# Nanobody mutations against a Sphingomonas CsgD family regulator

The target is a DNA-binding transcriptional regulator of the CsgD family from Sphingomonas, and the sequence used may be just one domain of the protein.

Target sequence: MSVHLTDREREVLGLVVDGLSSKQVAMALSISPRTVEGHIEHLRLKLGAANRCHMVFIATSLGLLKR

Starting nanobody: QVQLVESGGGLVRTGGSLRLSCAASGSGIDFILAKWYRQAPGLQREWIATIYGSGAVEYASSVEGRFTGSRENEETVYLYLNNLEPEDTAVYYCEVTDRRTLNRYWGQGTQVTVSS

Co-folded model of the target and the binder:
């Protein structure tokens, strides 16, 4: 299954992978924490993740972030 | 290639002030966030402040009220160190996250020495 991420989704995912809370992600991106939670939920569903930790594992395993 | 440079350190007396800066040299970096750390000899690095892309700043309790972080622009942040004490002596590092690549960059650090 190929996964396509928008620029905003990549930004959110990258910060979550780095261990930021939803509030911290919101402050980094100048958006509301509620909007961040929406992005996280959408990312979780796109990646087929059971929870936030599983999402981080999947994102790292699939190499979805350039590093 | 992005190169991150901390500057503004030096020798100051107790009660003195310094302004540290952290700037990218190179094209097109946009700091989504920047973190300031310090490391005294023989100790682990201590997180002291995070400056977010929005301009919001979080501080460690050890420096809150004395240090002020600010964002100049997408490529430069400052840390103002006020009312310095000898225990603030350390090498100060900036770690930034680039919006485009989500890579993290460190500089080599800038030495702050506070004499009594």
């Amino acid at each position: 299954m190929s996964v396509h991420l928008t620029d905003r989704e990549r930004e959110v995912l990258g910060l979550v992978v780095d261990g930021l809370s939803s509030k911290q992600v919101a402050m980094a991106l100048s958006i509301s924490p509620r909007t961040v939670e929406g992005h996280i939920e959408h990312l979780r569903l796109k990646l087929g993740a059971a929870n936030r930790c599983h999402m981080v594992f999947i994102a790292t395993s699939l190499g979805l972030l350039k590093r | 290639q992005v190169q991150l440079v901390e500057s503004g350190g030096g020798l100051v007396r107790t009660g003195g002030s310094l302004r540290l800066s952290c700037a990218a040299s190179g094209s097109g970096i946009d700091f989504i966030l920047a973190k300031w750390y310090r490391q005294a000899p023989g100790l682990q690095r201590e997180w002291i402040a995070t400056i977010y892309g929005s301009g919001a700043v979080e501080y460690a309790s050890s420096v809150e009220g004395r240090f002020t972080g600010s964002r100049e622009n997408e490529e430069t942040v400052y840390l103002y160190l006020n009312n310095l004490e000898p225990e603030d002596t350390a090498v100060y590092y900036c770690e930034v996250t680039d919006r485009r690549t989500l890579n993290r960059y460190w500089g080599q650090g800038t030495q702050v020495t506070v004499s009594s």

The site comprises the target's helical residues R10, E11, G14, L15, D18, Q24, M27, A28 and L29, along with L20, S30 and R67 in loops. Numbering is sequential along each chain and follows no antibody scheme. Every structure and every verdict on binding comes from prediction rather than measurement.

Each mutant is made from, and compared with, the template, meaning the best design so far. Mutated positions always belong to the nanobody.

## Y52H

Y52, in CDR2, hydrogen bonds to the target's Q24 and lies against Q24, M27 and A28. With histidine here, predicted affinity decreases sharply, and the mutant cannot be placed reliably on the target. The smaller, more polar ring probably cannot reproduce tyrosine's combination of surface coverage and reach.

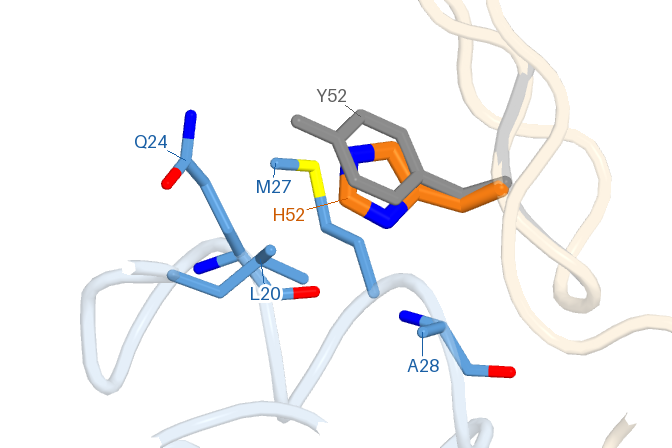
Y52H laid onto the template's pose near L20, Q24, M27 and A28, with the old side chain gray, the new one orange and target residues blue. The close-ups each come from a single predicted structure, whose polar contacts are dashed; the text goes by what most predictions agree on, which may be fewer bonds.

## R99F

R99, in CDR3, forms a salt bridge with the target's E11, although it also sits near the like charge of R8. Phenylalanine is computed to be strongly unfavorable, leaving the binding mode uncertain. A neutral ring cannot pair with E11, which likely costs more than any relief from R8 returns.

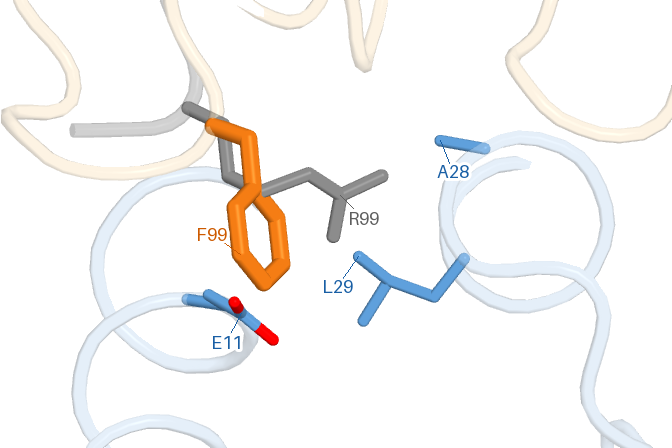
R99F, shown with target residues E11, A28 and L29.

## Y52W/S54P

This mutant enlarges the ring that meets the target's Q24, M27 and A28. It also replaces CDR2's S54, which contacts the target's M27 and S30 and hydrogen bonds to the M27 backbone, in part through its own backbone. The pair is predicted to be very harmful, and no dependable complex emerges. Tryptophan lacks the tyrosine hydroxyl, while proline restricts the loop and has no backbone NH to donate, so either could be responsible.

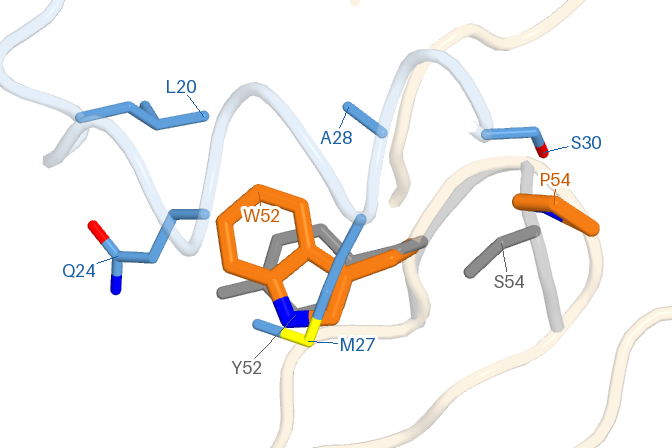
Y52W/S54P laid onto the template's pose beside target L20, Q24, M27, A28 and S30.

## I32W

I32, in CDR1, rests on a hydrophobic patch formed by the target's L15, A28 and L29. Predicted affinity decreases greatly with tryptophan, and the model finds no convincing placement. The indole is presumably too bulky for a spot that suits a compact aliphatic side chain.

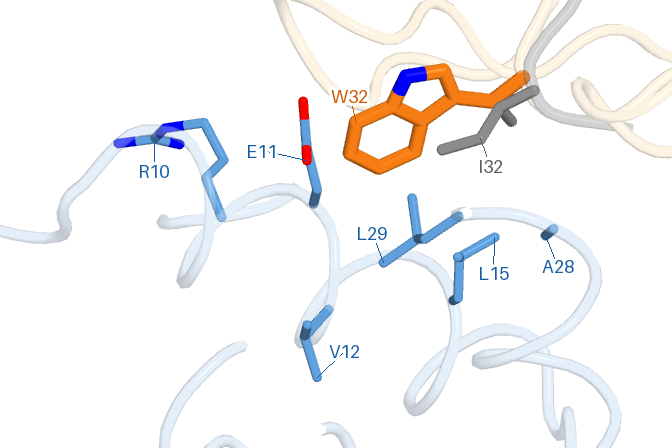
I32W among target residues R10, E11, V12, L15, A28 and L29.

## S54N/N103R

S54 bonds to the target's M27 backbone and touches S30, while N103 in CDR3 only grazes the target's K66 and R67. Together the mutations are computed to be favorable, and this mutant becomes the template.

N54 keeps the backbone-to-backbone bond and the contacts with M27 and S30, but loses serine's additional bond to M27. R103 has no consistent partner in this model. These contacts do not explain the gain, and neither mutation can be credited alone.

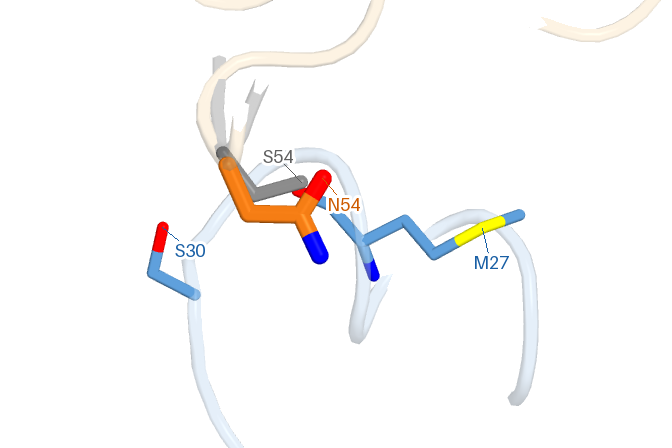
S54N beside target M27 and S30.

## N54D/R99I

N54 holds the backbone bond to the target's M27, and R99 supplies the salt bridge to E11. Changing both is predicted to be severely harmful, with no trustworthy pose. Losing the E11 pairing could be enough, as R99F suggests, so the effect of an aspartate at 54 remains unresolved.

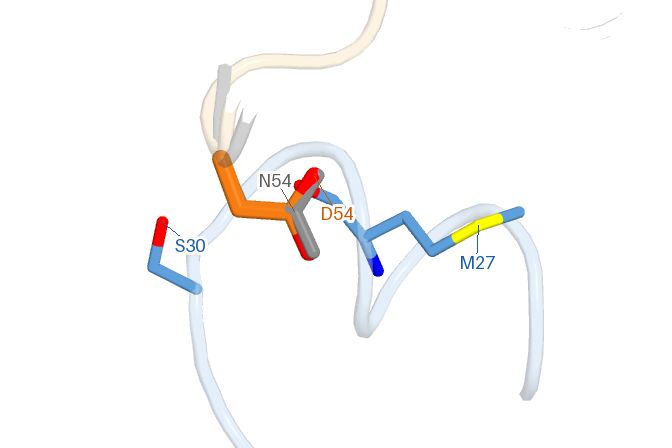
N54D laid onto the template's pose next to target M27 and S30.

## I32N

Here the isoleucine on the target's L15, A28 and L29 gives way to a polar residue of similar size. The mutation is computed to be highly unfavorable, and the nanobody's position becomes uncertain. Burying an amide against nonpolar side chains is likely costly. Taken with I32W, this suggests that the patch selects for both size and hydrophobicity.

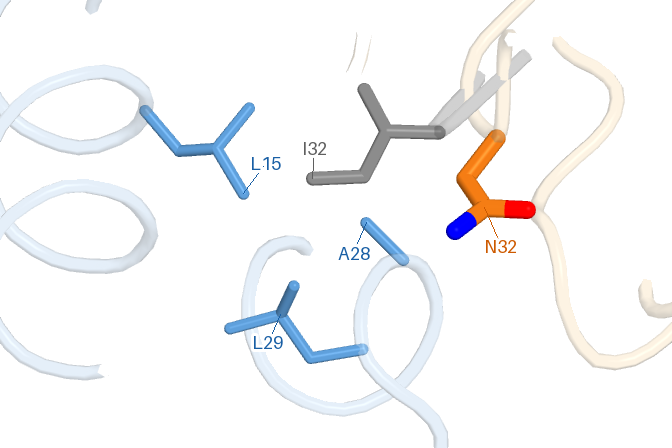
I32N laid onto the template's pose by target L15, A28 and L29.

## N54K

N54 sits against the target's M27 and S30, backbone bonded to backbone. With lysine, predicted affinity decreases steeply and no reliable arrangement is found. Serine and asparagine both fit here, so a long, charged side chain may be hard to accommodate where the two main chains come so close.

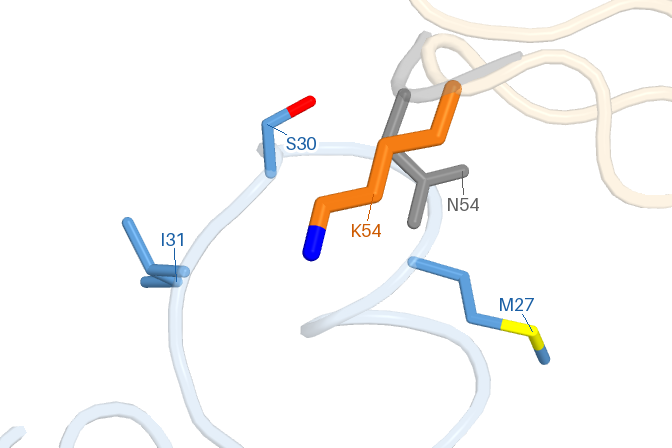
N54K with target residues M27, S30 and I31.

## G53H

G53, in CDR2, makes only glancing contact with the target's M27, A28 and S30. Histidine is predicted to be harmful, though less so than the preceding losses.

H53 gains contact with A28 and a hydrogen bond to S30. Over in CDR3, however, L102 loses its backbone bond to the target's R67, and R104 no longer lies against D18. Added bulk in CDR2 may shift the whole nanobody, trading distant contacts for local ones.

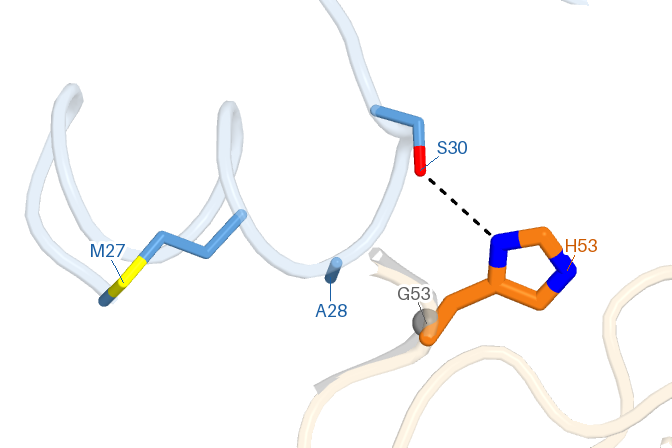
G53H alongside target M27, A28 and S30.

## L33V

L33, in CDR1, touches the target's L20 in the starting design, but in the current template it only brushes L15, L20 and A28. Predicted affinity increases with valine, and the mutation is carried forward.

V33 brushes the same residues, and neighboring I32 gives up its contact with the target's L29. No new contact accounts for the improvement, though a shorter, β-branched residue might help the loop settle.

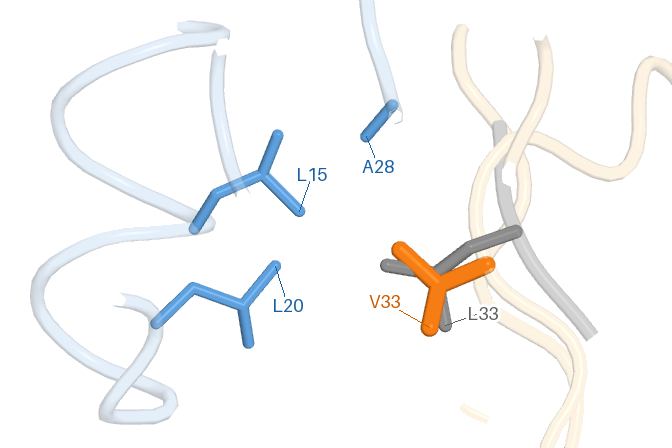
L33V near target L15, L20 and A28.

## R104S

In the template, R104 of CDR3 lies against the target's D18 and forms a salt bridge with it, despite the nearby positive charge of R67. Serine is computed to be very unfavorable. S104 hardly reaches D18, and I32 also loses its contact with the target's A28. The salt bridge probably helps seat the nanobody as a whole, outweighing any repulsion from R67.

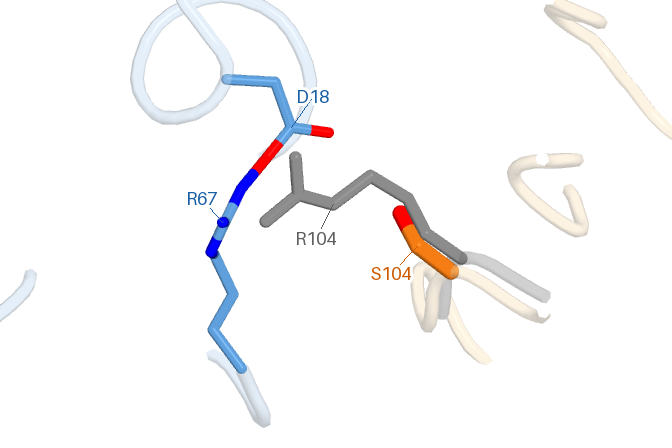
R104S with target D18 and R67.

## Y52S/N54S

This mutant removes the ring that covers the target's Q24, M27 and A28, and returns position 54, beside M27 and S30, to serine. A large decrease in predicted affinity follows, with no well-defined complex. Because the starting design accommodates S54, Y52S is the likelier cause: serine keeps a hydroxyl but has neither the reach nor the surface of tyrosine.

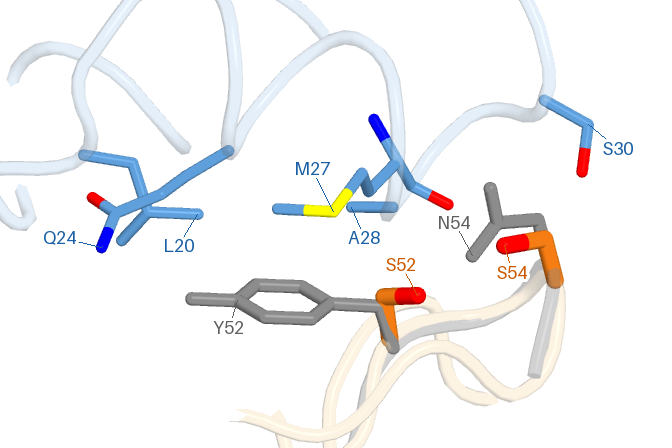
Y52S/N54S laid onto the template's pose near target L20, Q24, M27, A28 and S30.

## G28D/T101D

The nanobody's G28, in CDR1, has no lasting contact with the target, and T101 in CDR3 just skims the target's R10. The two aspartates are predicted to be harmless but bring no clear gain, so the template is unchanged. D28 stays clear of the target, and D101 still only skims R10. The opposite charges apparently never come together well enough to form a salt bridge.

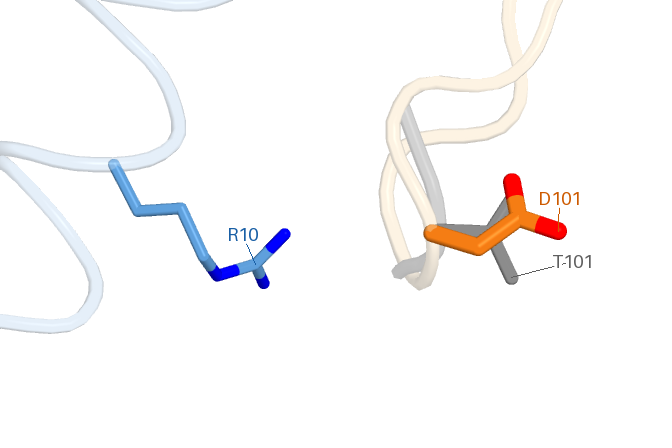
T101D near target R10.

## I29V/F31I

The nanobody's I29 and F31 both lie in CDR1, and neither engages the target consistently. Making both smaller is predicted to be helpful, and the mutant becomes the template. V29 and I31 do not engage the target either, so direct contacts offer no explanation. The pair may influence how the loop presents I32, but their separate effects are unknown.

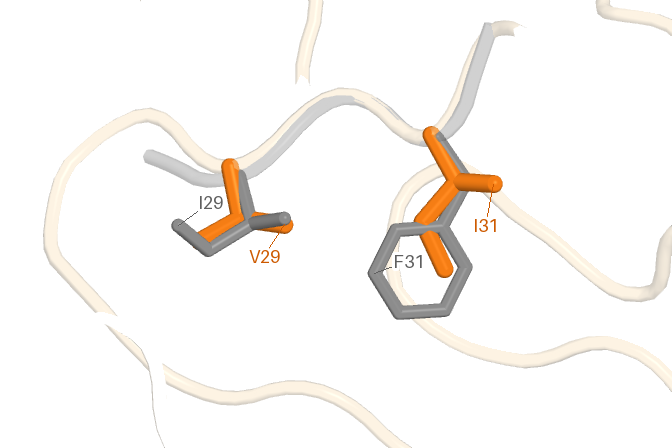
I29V/F31I, with no target residue close enough to be drawn.

## G53I/L102N

G53 lies at the edge of the target's M27, A28 and S30. L102, in CDR3, rests against the target's R10 and E11 and makes a backbone hydrogen bond to R67. The combination is computed to be strongly unfavorable, and the model cannot settle on a pose. Isoleucine may crowd position 53, as histidine seems to, while asparagine gives up leucine's nonpolar surface. The loss cannot be divided between them.

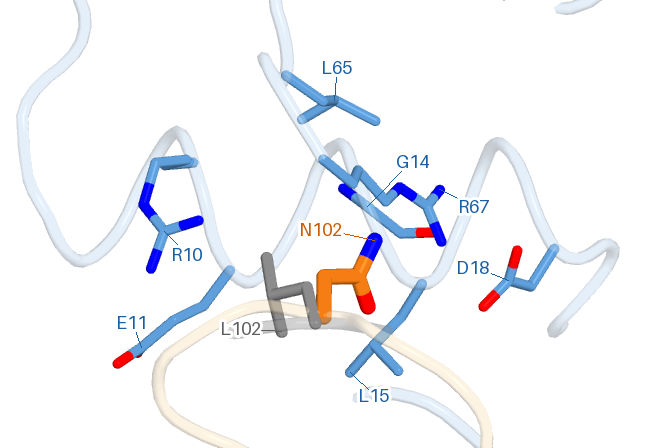
L102N laid onto the template's pose among target R10, E11, G14, L15, D18, L65 and R67.

## Y52F/R104S

Y52 hydrogen bonds to the target's Q24 while covering Q24, M27 and A28, and R104 pairs with the target's D18. Predicted affinity decreases greatly for the double mutant. F52 preserves the ring contacts but loses the hydrogen bond, and S104 is only marginally in touch with D18 and R67. Since R104S is very damaging by itself, this result does not establish how much the tyrosine hydroxyl is worth.

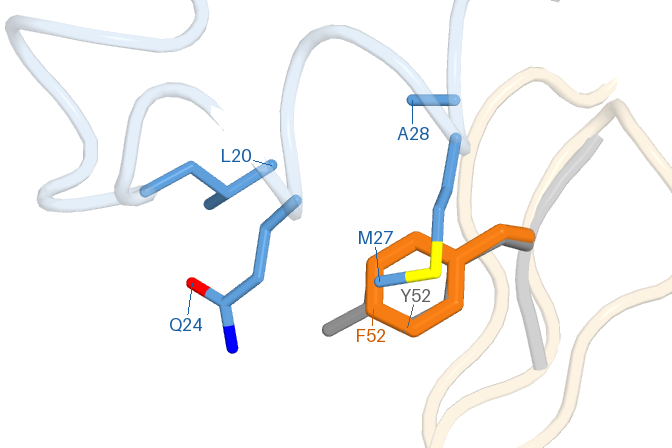
Y52F against target L20, Q24, M27 and A28.

## The resulting design and the target's preferences

The best design overall carries I29V/F31I/L33V/S54N/N103R. Its predicted affinity is far higher than the starting nanobody's, and its interface is modelled with confidence.

Final nanobody: QVQLVESGGGLVRTGGSLRLSCAASGSGVDIIVAKWYRQAPGLQREWIATIYGNGAVEYASSVEGRFTGSRENEETVYLYLNNLEPEDTAVYYCEVTDRRTLRRYWGQGTQVTVSS

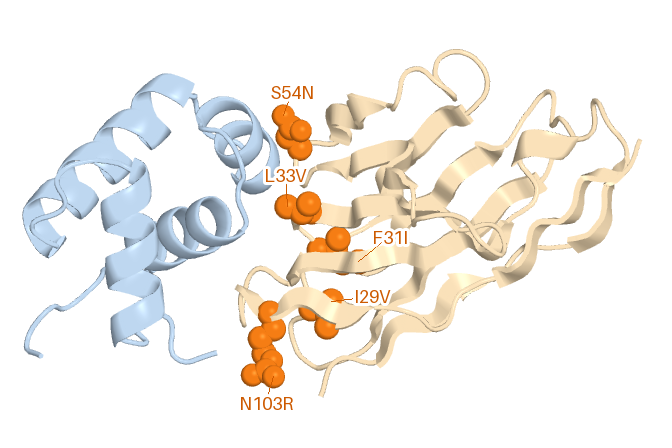
The whole final complex, with the target pale blue, the nanobody pale orange and side chains that differ from the start as orange spheres.

In CDR1, the predictions favor a medium-sized aliphatic residue at 32, with isoleucine against the target's L15 and A28. Smaller aliphatic residues are favored around it, at 33 and jointly at 29 and 31, for reasons the contacts leave open.

In CDR2, they favor tyrosine at 52 over the target's Q24, M27 and A28, glycine at 53, and a short, neutral polar residue at 54 that preserves the backbone bond to M27. A56 also contacts M27 and E58 hydrogen bonds to Q24, although neither is tested by mutation.

In CDR3, they favor arginines at 99 and 104 to pair with the target's E11 and D18. L102 covers R10 and E11 and bonds through its backbone to R67, and in the final model R103 contacts R67 and bonds to its backbone. The individual value of these last two side chains is not isolated.

The predictions argue against giving up either salt bridge, placing a bulky or polar residue at 32, shrinking the ring at 52, adding bulk at 53, or putting lysine at 54.